Biochemist: The target is a thioredoxin-like fold domain-containing protein from an Anaerolineaceae bacterium, possibly just one domain of it: MDTLTVYIADDCWSCAETQRILEDVVPQFPNLLLNLVNTAEQPLPENVFAVPTYLLNGKIISLGNPTREALEKRLASIAAK

The starting binder is an antibody Fv: VH: QVQLKQSGAELMKPGASVKISCKATGYTFTDYVMEWVKQRPGHGLEWIGEIDPADGNTNYNEKFKGKATLTADTSSNTAYMQLSSLTSEDSAVYYCARADYFMVFGKEAYIWDFWGQGTSVTVSS VL: DIQLTQSPASLSASVGETVTITCRASGNINNILAWYQQKQGKSPQLLVYNAQILEDGVPSRFSGSGSGTQYSLKINSLQPEDFGNYYCQHIDADPSTFGGGTKLELK

In silico complex, binder last:
Amino acid sequence: MDTLTVYIADDCWSCAETQRILEDVVPQFPNLLLNLVNTAEQPLPENVFAVPTYLLNGKIISLGNPTREALEKRLASIAAK
Amino acid sequence: QVQLKQSGAELMKPGASVKISCKATGYTFTDYVMEWVKQRPGHGLEWIGEIDPADGNTNYNEKFKGKATLTADTSSNTAYMQLSSLTSEDSAVYYCARADYFMVFGKEAYIWDFWGQGTSVTVSS
Amino acid sequence: DIQLTQSPASLSASVGETVTITCRASGNINNILAWYQQKQGKSPQLLVYNAQILEDGVPSRFSGSGSGTQYSLKINSLQPEDFGNYYCQHIDADPSTFGGGTKLELK
């Protein structure tokens, strides 16, 4: 099971777009676990220093929001396995 | 497990051509650009060029145009670099490397995350 | 072409020390800078990308910093396995270029 972790924060003006991107993309990948983490609930890990930040299986794949197309392409390459 | 396996060491005469292979396993070959690098003692690391295996498009460092030719064979998941008109200046270790990417505020930024083991080319005088 | 100047060219240090290697670019590279470790007879291994993001599996004693034209790699609490050569690379502009390298020797 692949996991997409996305860190957001309440004071993050671009994080509203984060939710829209995830709503558009994640349903296309039914075997993907989404872990959406708000920094008001948990502090950022030491290797994550900005929001939004996207990690796929623990590896940072985007600082800030990706395009939908870039995120879809990245997730499709993992799903092919 | 991502792996790039390069062909073995080459001993060449001046004026000859050599073709180095880089076989990719453990990932979808056509999804990633392949980079090529030259390393000589005292000259450090030099970028030669890159190839997108999906369409065969290449981009060369101007210094290596006419010297290096990059190709890719998607049926064998193998990238190739041919060096022509060899001189002693071409004696080096040559690496292939996979370029992965990530997004930085909507723009792609590339990461060379896996490298081949290197191929030593020696051109006799 | 963007040129990268690494300093120092060589450095000797003891286990447990903290060392810093610098990389100066001749123009703005927008933090699209990588750091590599290369041990004798081996290929380069990616340590840091985008100036400050650690590659997966790299020990947290490594850290990258910088912006614009000035970048640094810091190694806290140096271990015996950390000796070797270190290179910076920019990827933002064509052609991509590498720094001249820093040889880190264990004292």

Where do they meet?

Structural biologist: Mainly along the target's strand from K59 to L63, the loop after it, and a helix bearing A70, K73 and R74. Heavy CDR-H3 pairs its backbone with that strand, while light CDR-L2 rests against target F49, I60 and L63. Binder residues are marked heavy or light, and numbering runs sequentially along each chain, without an antibody numbering scheme. Every structure and binding outcome here is computed rather than measured.

Biochemist: Is heavy Y101E/M103S, in CDR-H3, harmful or helpful?

Structural biologist: Helpful, by the prediction. Heavy Y101 leans against target K73, whereas glutamate forms a salt bridge with it, keeping the backbone hydrogen bond to target R74. Heavy S103 gives up methionine's contact with target A70 but retains the backbone bonds to I61 and L63 and the packing against S62 and P66. Heavy F102 also gains contact with target I60, and heavy G106 a backbone bond to target N65. Charge pairing and reduced bulk may both contribute. This design becomes the running best.

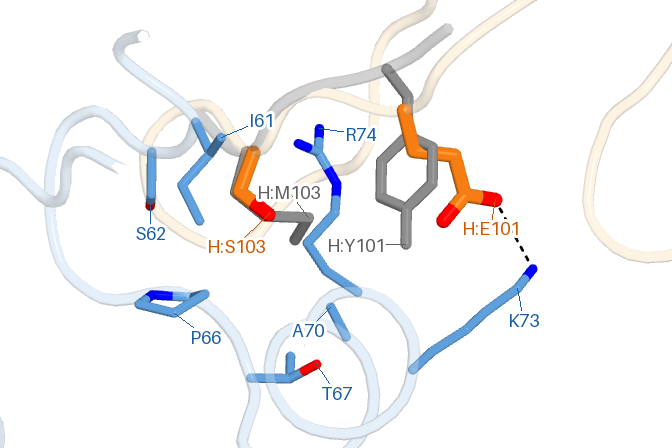
Heavy Y101E/M103S, with old side chains in gray, new ones in orange, and target residues including S62, P66 and K73 in blue. Dashes in these pictures mark polar contacts in a single prediction; the discussion ignores those that don't recur across predictions.

Biochemist: Summarise what heavy F105D does to binding.

Structural biologist: It enhances predicted binding. Heavy F105 lies against target L63 and G64; aspartate loses that packing but keeps the backbone bond to L63. No new contact explains the gain, though a polar side chain may be more comfortable here than a large aromatic one. The edit is carried forward.

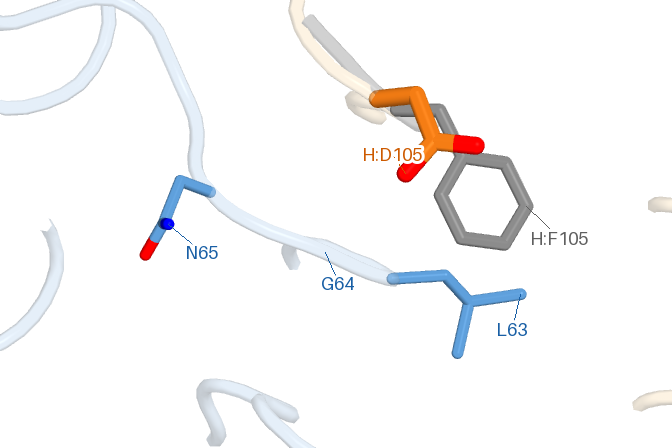
Heavy F105D beside target L63, G64 and N65.

Biochemist: True or false: with heavy Y27F and light E55N, the binder no longer binds as well as the running best.

Structural biologist: False; it is predicted to bind about as well. Heavy Y27, in CDR-H1, only grazes target K81, and phenylalanine makes no lasting contact. Light N55 loses glutamate's salt bridge to target K59, light Y49 loses its hydrogen bond to the backbone of target I60, and positively charged heavy R98 now sits near K59. Perhaps these changes are tolerated because heavy D100 and D113 still pair with that lysine. Neither edit is kept.

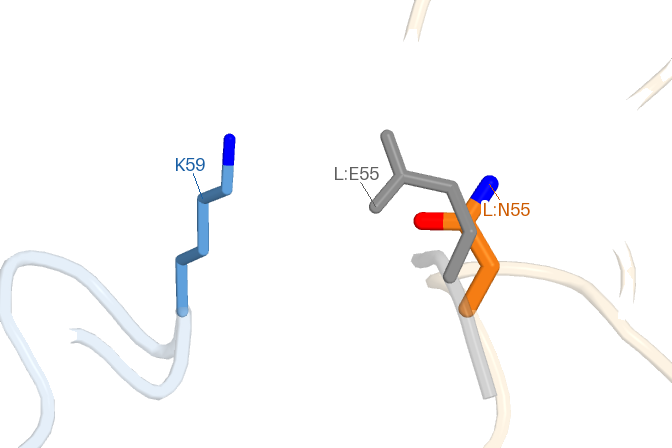
Light E55N with target K59.

Biochemist: Is light Q52R worth pursuing for binding?

Structural biologist: Not on its own; predicted binding is essentially unchanged. Both glutamine and arginine at this CDR-L2 position lie against target F49, although light I53 loses its contact with that ring. The added charge finds no salt-bridge partner, and the running best stands.

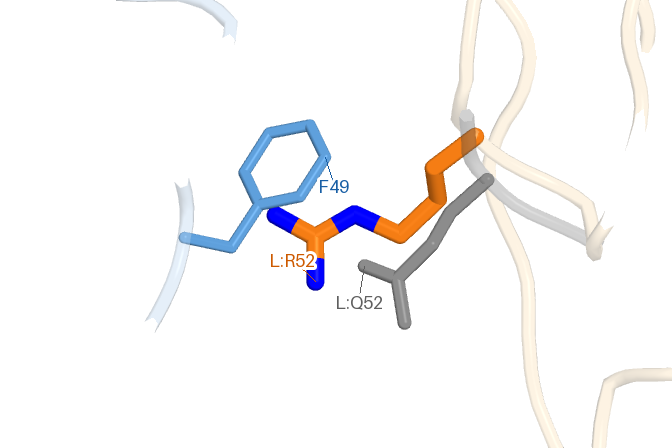
Light Q52R beside target F49.

Biochemist: Would heavy S103H bind more weakly than the running best, or more strongly?

Structural biologist: More weakly, the prediction says. Histidine keeps the backbone bonds to target I61 and L63 but trades contact with P66 for A70. The salt bridge from heavy E101 to target K73 disappears, as does the contact of light I53 with target F49. The ring may be too bulky to sit here without shifting its neighbours, so serine stays.

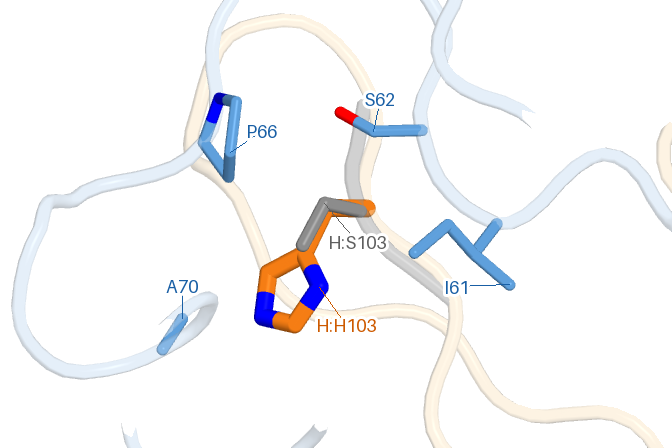
Heavy S103H among target I61, S62, P66 and A70.

Biochemist: Describe how heavy S103V with light Q52M binds compared with the running best.

Structural biologist: It is predicted to bind far more weakly. No reliable bound arrangement emerges, so the new contacts are unknown. Valine branches right beside the backbone and might disturb the strand pairing of heavy S103, but light Q52, which lies on target F49, changes too, and the blame cannot be assigned. Both edits are dropped.

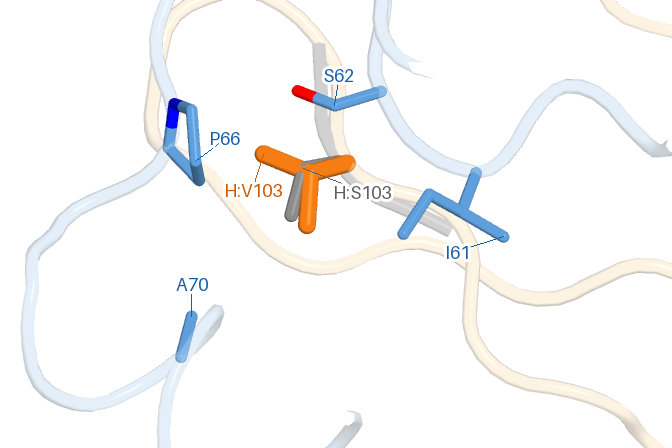
Heavy S103V with target I61, S62, P66 and A70.

Biochemist: Is light I91L harmful or helpful?

Structural biologist: Neither, as far as the computation shows. This CDR-L3 position has no steady contact with the target as either isoleucine or leucine, so moving a branch on the side chain presumably changes little at the interface. The running best is unchanged.

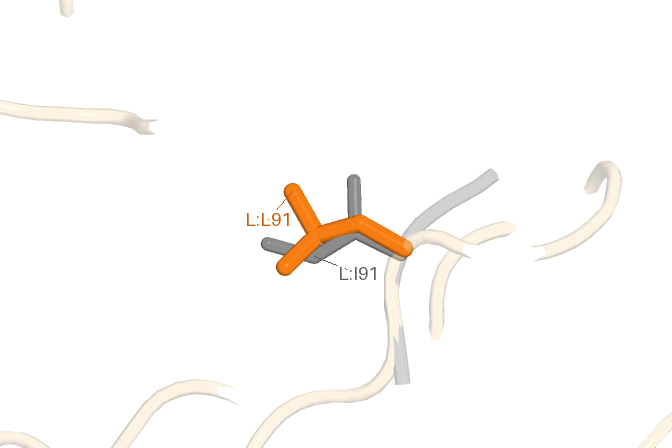
Light I91L, with no target residue near enough to be drawn.

Biochemist: Sum up the binding consequence of heavy T28Q/F102L/G106A with light Q52R.

Structural biologist: Enhanced binding is predicted. Heavy Q28 settles against target K81, which threonine only brushes. Heavy L102 keeps phenylalanine's hydrophobic contacts with target I60 and I61 but lets go of L63. Heavy A106 retains the backbone bond to target N65, and light R52 stays on target F49. Meanwhile, heavy R98 comes near the like charge of target K59, and light Y49 loses its bond to target I60. Leucine may fit the strand's aliphatic side chains better, but this comparison cannot single out an edit. All four enter the running best.

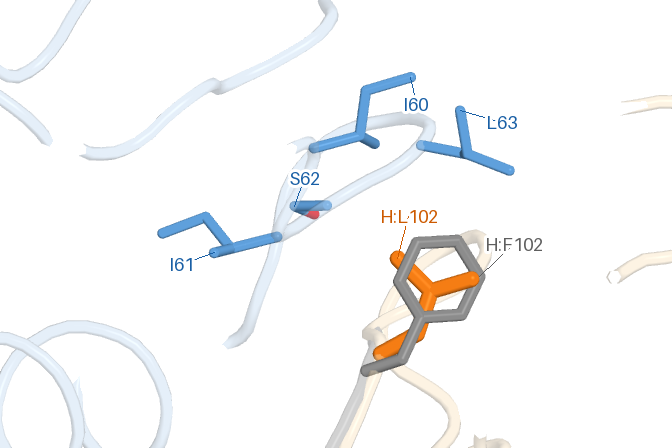
Heavy F102L against target I60, I61, S62 and L63.

Biochemist: True or false: with heavy L102W/V104I, binding falls short of the running best.

Structural biologist: True; predicted binding is far weaker, and the binder cannot be placed with confidence. In the running best, heavy L102 nestles against target I60 and I61, while heavy V104 just skims target L63. Tryptophan could overcrowd the strand, although the isoleucine may share responsibility. Neither is retained.

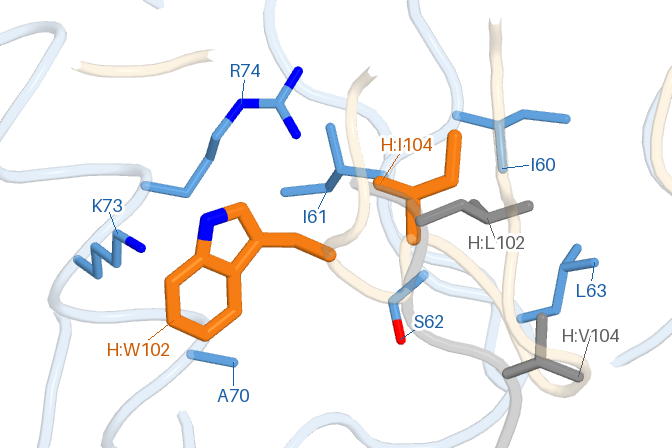
Heavy L102W/V104I laid onto the earlier design's pose, with target residues including I60, I61 and L63.

Biochemist: Is heavy D100L worth pursuing?

Structural biologist: No, it is expected to bind much worse. Heavy D100, in CDR-H3, forms salt bridges with both target K59 and R74. Leucine is similar in size but uncharged, and merely rests against K59. The bridge from heavy D113 to that lysine also goes. Heavy R98 no longer sits near it, but that relief apparently cannot make up for the lost charge pairing. Aspartate stays.

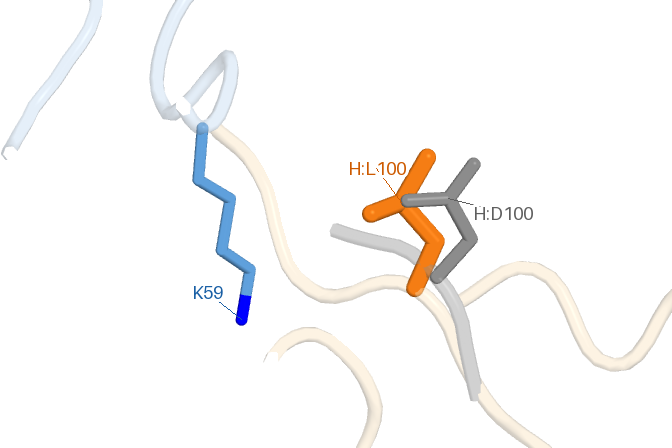
Heavy D100L near target K59, with the old binder laid onto the new pose.

Biochemist: Would heavy L102F make binding weaker or stronger?

Structural biologist: Weaker, going by the prediction. Phenylalanine regains target L63 while keeping I60 and I61, so touching more residues is no guarantee of improvement. This reversal isolates one of the four earlier edits and supports leucine at heavy 102, perhaps because its smaller shape fits more easily. Leucine remains.

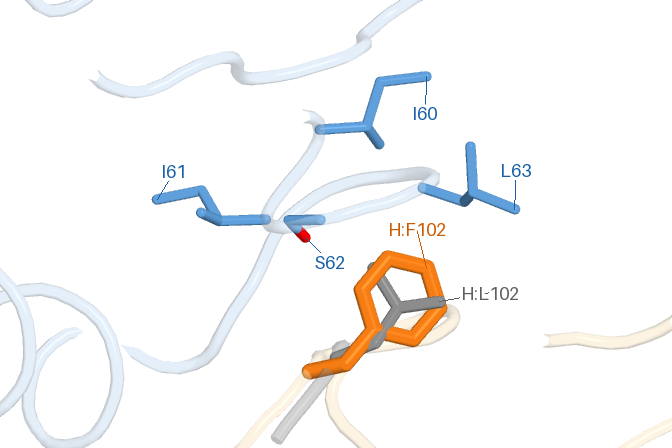
Heavy L102F alongside target I60, I61, S62 and L63.

Biochemist: How does heavy Y32W/A106L bind compared with the running best?

Structural biologist: About the same, as modelled. In CDR-H1, heavy Y32 grazes target R74, and tryptophan adds only a glancing contact with S77. Heavy L106 keeps the backbone bond to target N65 and adds packing against N65, P66 and T67. That fairly polar loop may offer little reward for hydrophobic cover. The edits are not carried forward.

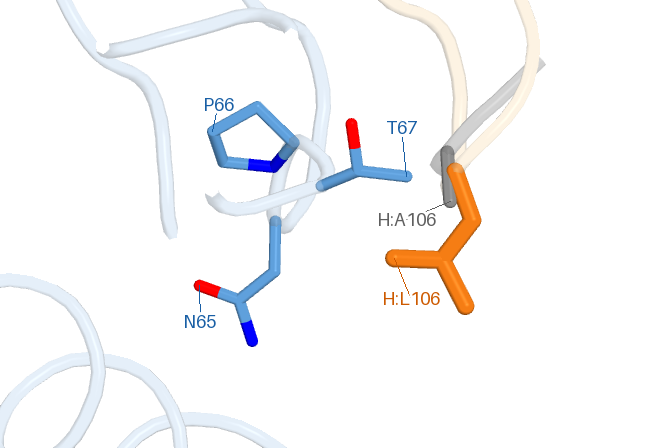
Heavy A106L beside target N65, P66 and T67.

Biochemist: On the present running best, is heavy S103H harmful or helpful?

Structural biologist: Harmful, and here the predicted loss is large. Histidine keeps serine's backbone bonds and its contacts with target S62 and P66, and reaches A70 as well, but heavy A106 loses its backbone bond to target N65. In both backgrounds, then, histidine costs an interaction elsewhere in CDR-H3, which suggests that it strains the loop. Serine is kept.

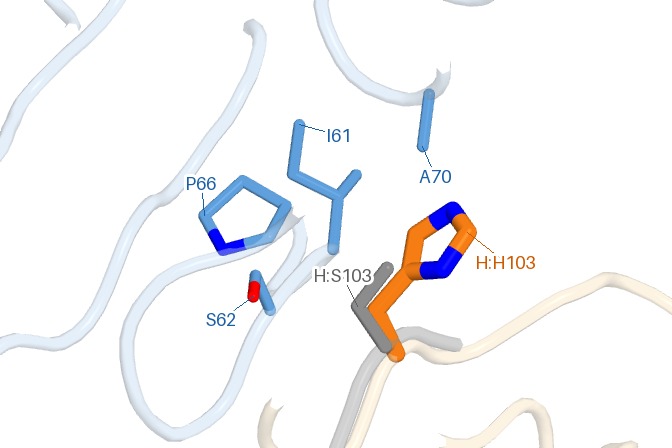
Heavy S103H with target I61, S62, P66 and A70.

Biochemist: Summarise the effect of heavy D113E.

Structural biologist: Predicted binding is essentially unaltered. The longer acid at this CDR-H3 position still bridges to target K59, while heavy D100 loses its bridge to target R74. That hints that pairing with K59 matters more than pairing with R74. The running best stands.

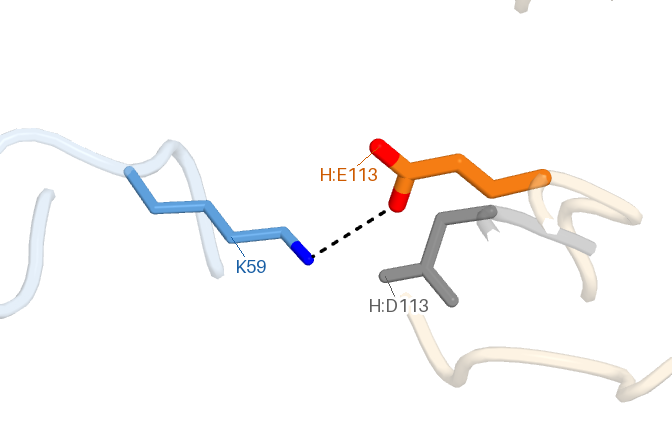
Heavy D113E beside target K59.

Biochemist: True or false: with heavy L102V/S103T/D105S and light Y49R, the binder no longer matches the running best.

Structural biologist: True; it is computed to bind far less well, with no trustworthy pose to inspect. The heavy edits all fall in the stretch that runs along target I60 to L63, and light Y49 is a framework residue that lightly touches target I60. Valine and threonine might fit poorly there, or arginine might add unwelcome positive charge near target K59, but the effects cannot be separated. None of the edits is kept.

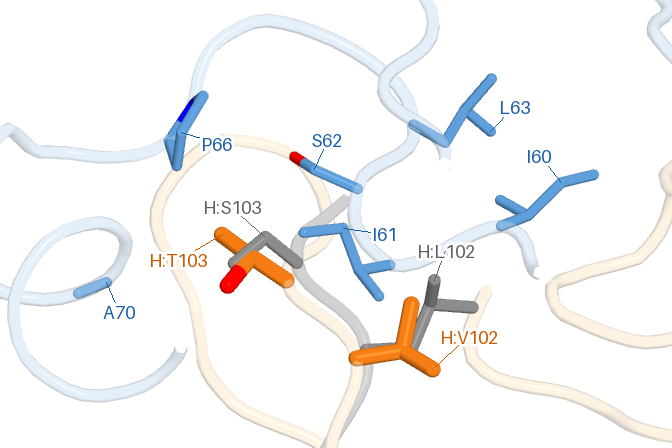
Heavy L102V/S103T with target I60 to L63, P66 and A70.

Biochemist: Is heavy D105E worth pursuing for binding?

Structural biologist: Yes, it is predicted to bind better. Both acids make the same backbone bond to target L63, so the contacts do not explain the difference. Glutamate generally takes an extended backbone shape more readily than aspartate, which might help. It joins the running best.

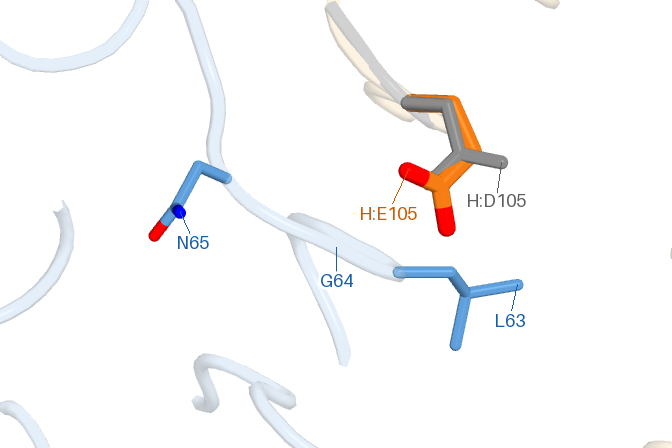
Heavy D105E near target L63, G64 and N65.

Biochemist: Would heavy E105G bind more weakly or more strongly?

Structural biologist: Probably neither; the predictions are roughly equal. Glycine preserves the backbone bond to target L63. Heavy L102 gains contact with that residue, while heavy A106 loses its bond to target N65. Since removing the side chain costs so little, its charge seems dispensable, and backbone geometry may matter more. The running best keeps glutamate.

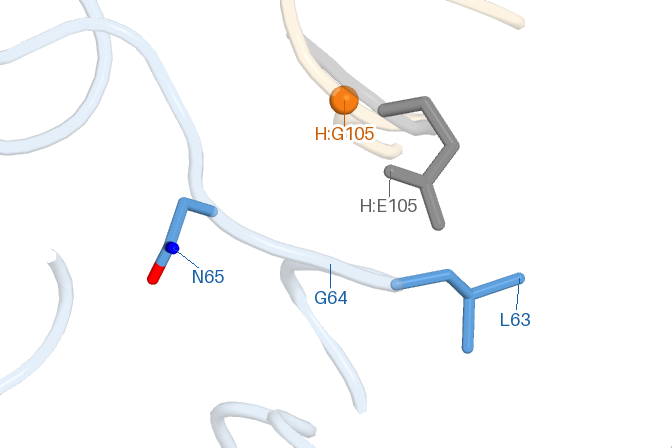
Heavy E105G with target L63, G64 and N65.

Biochemist: Describe how heavy D55N/E105D binds relative to the running best.

Structural biologist: More weakly, according to the prediction. Heavy 55, in CDR-H2, makes no steady target contact before or after, and heavy 105 keeps its backbone bond to target L63. The contacts leave the loss unexplained, but it agrees with the earlier preference for glutamate over aspartate, without clearing heavy D55N. Both edits are left behind.

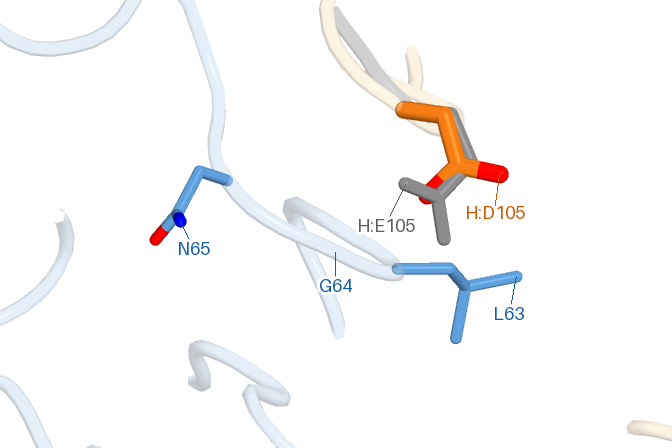
Heavy E105D beside target L63, G64 and N65.

Biochemist: Which design is best overall?

Structural biologist: The one carrying heavy T28Q/Y101E/F102L/M103S/F105E/G106A and light Q52R. Its predicted binding is far better than that of the starting design, with moderate confidence in the modelled interface. Its sequence is: VH: QVQLKQSGAELMKPGASVKISCKATGYQFTDYVMEWVKQRPGHGLEWIGEIDPADGNTNYNEKFKGKATLTADTSSNTAYMQLSSLTSEDSAVYYCARADELSVEAKEAYIWDFWGQGTSVTVSS VL: DIQLTQSPASLSASVGETVTITCRASGNINNILAWYQQKQGKSPQLLVYNARILEDGVPSRFSGSGSGTQYSLKINSLQPEDFGNYYCQHIDADPSTFGGGTKLELK

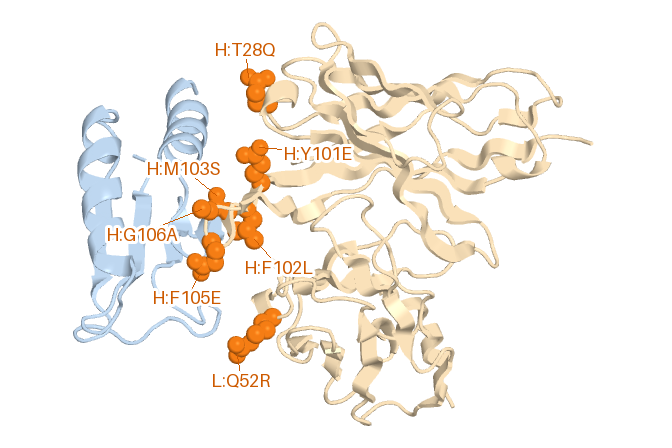
The whole final complex, with the target in pale blue, the binder in pale orange, and side chains that differ from the start as orange spheres.

Biochemist: So what does this target want from a binder?

Structural biologist: The predictions favor a CDR-H3 that pairs backbone to backbone with target I61, L63 and N65, through heavy 103, 105 and 106. Along it, they prefer leucine to phenylalanine at heavy 102, against target I60 and I61, and a small serine at heavy 103, beside target S62 and P66. At heavy 105, glutamate beats aspartate, and glycine does about as well as glutamate.

They also favor acids facing the target's basic residues, above all heavy D100, with either acid at heavy 113 sharing target K59. The case for heavy E101 is less certain, since it is never tried alone and its bridge to target K73 is absent from the final model. Light R52 and I53 cover target F49, though glutamine serves about equally at light 52.

The predictions argue against replacing heavy D100 with a hydrophobic residue, and against aromatic rings at heavy 102 or 103. Valine and threonine at heavy 103 are suspect too, though they appear only alongside other edits. Extra contacts alone bring no dependable gain in predicted binding, so preserving the backbone pairing and the acids around target K59 comes first.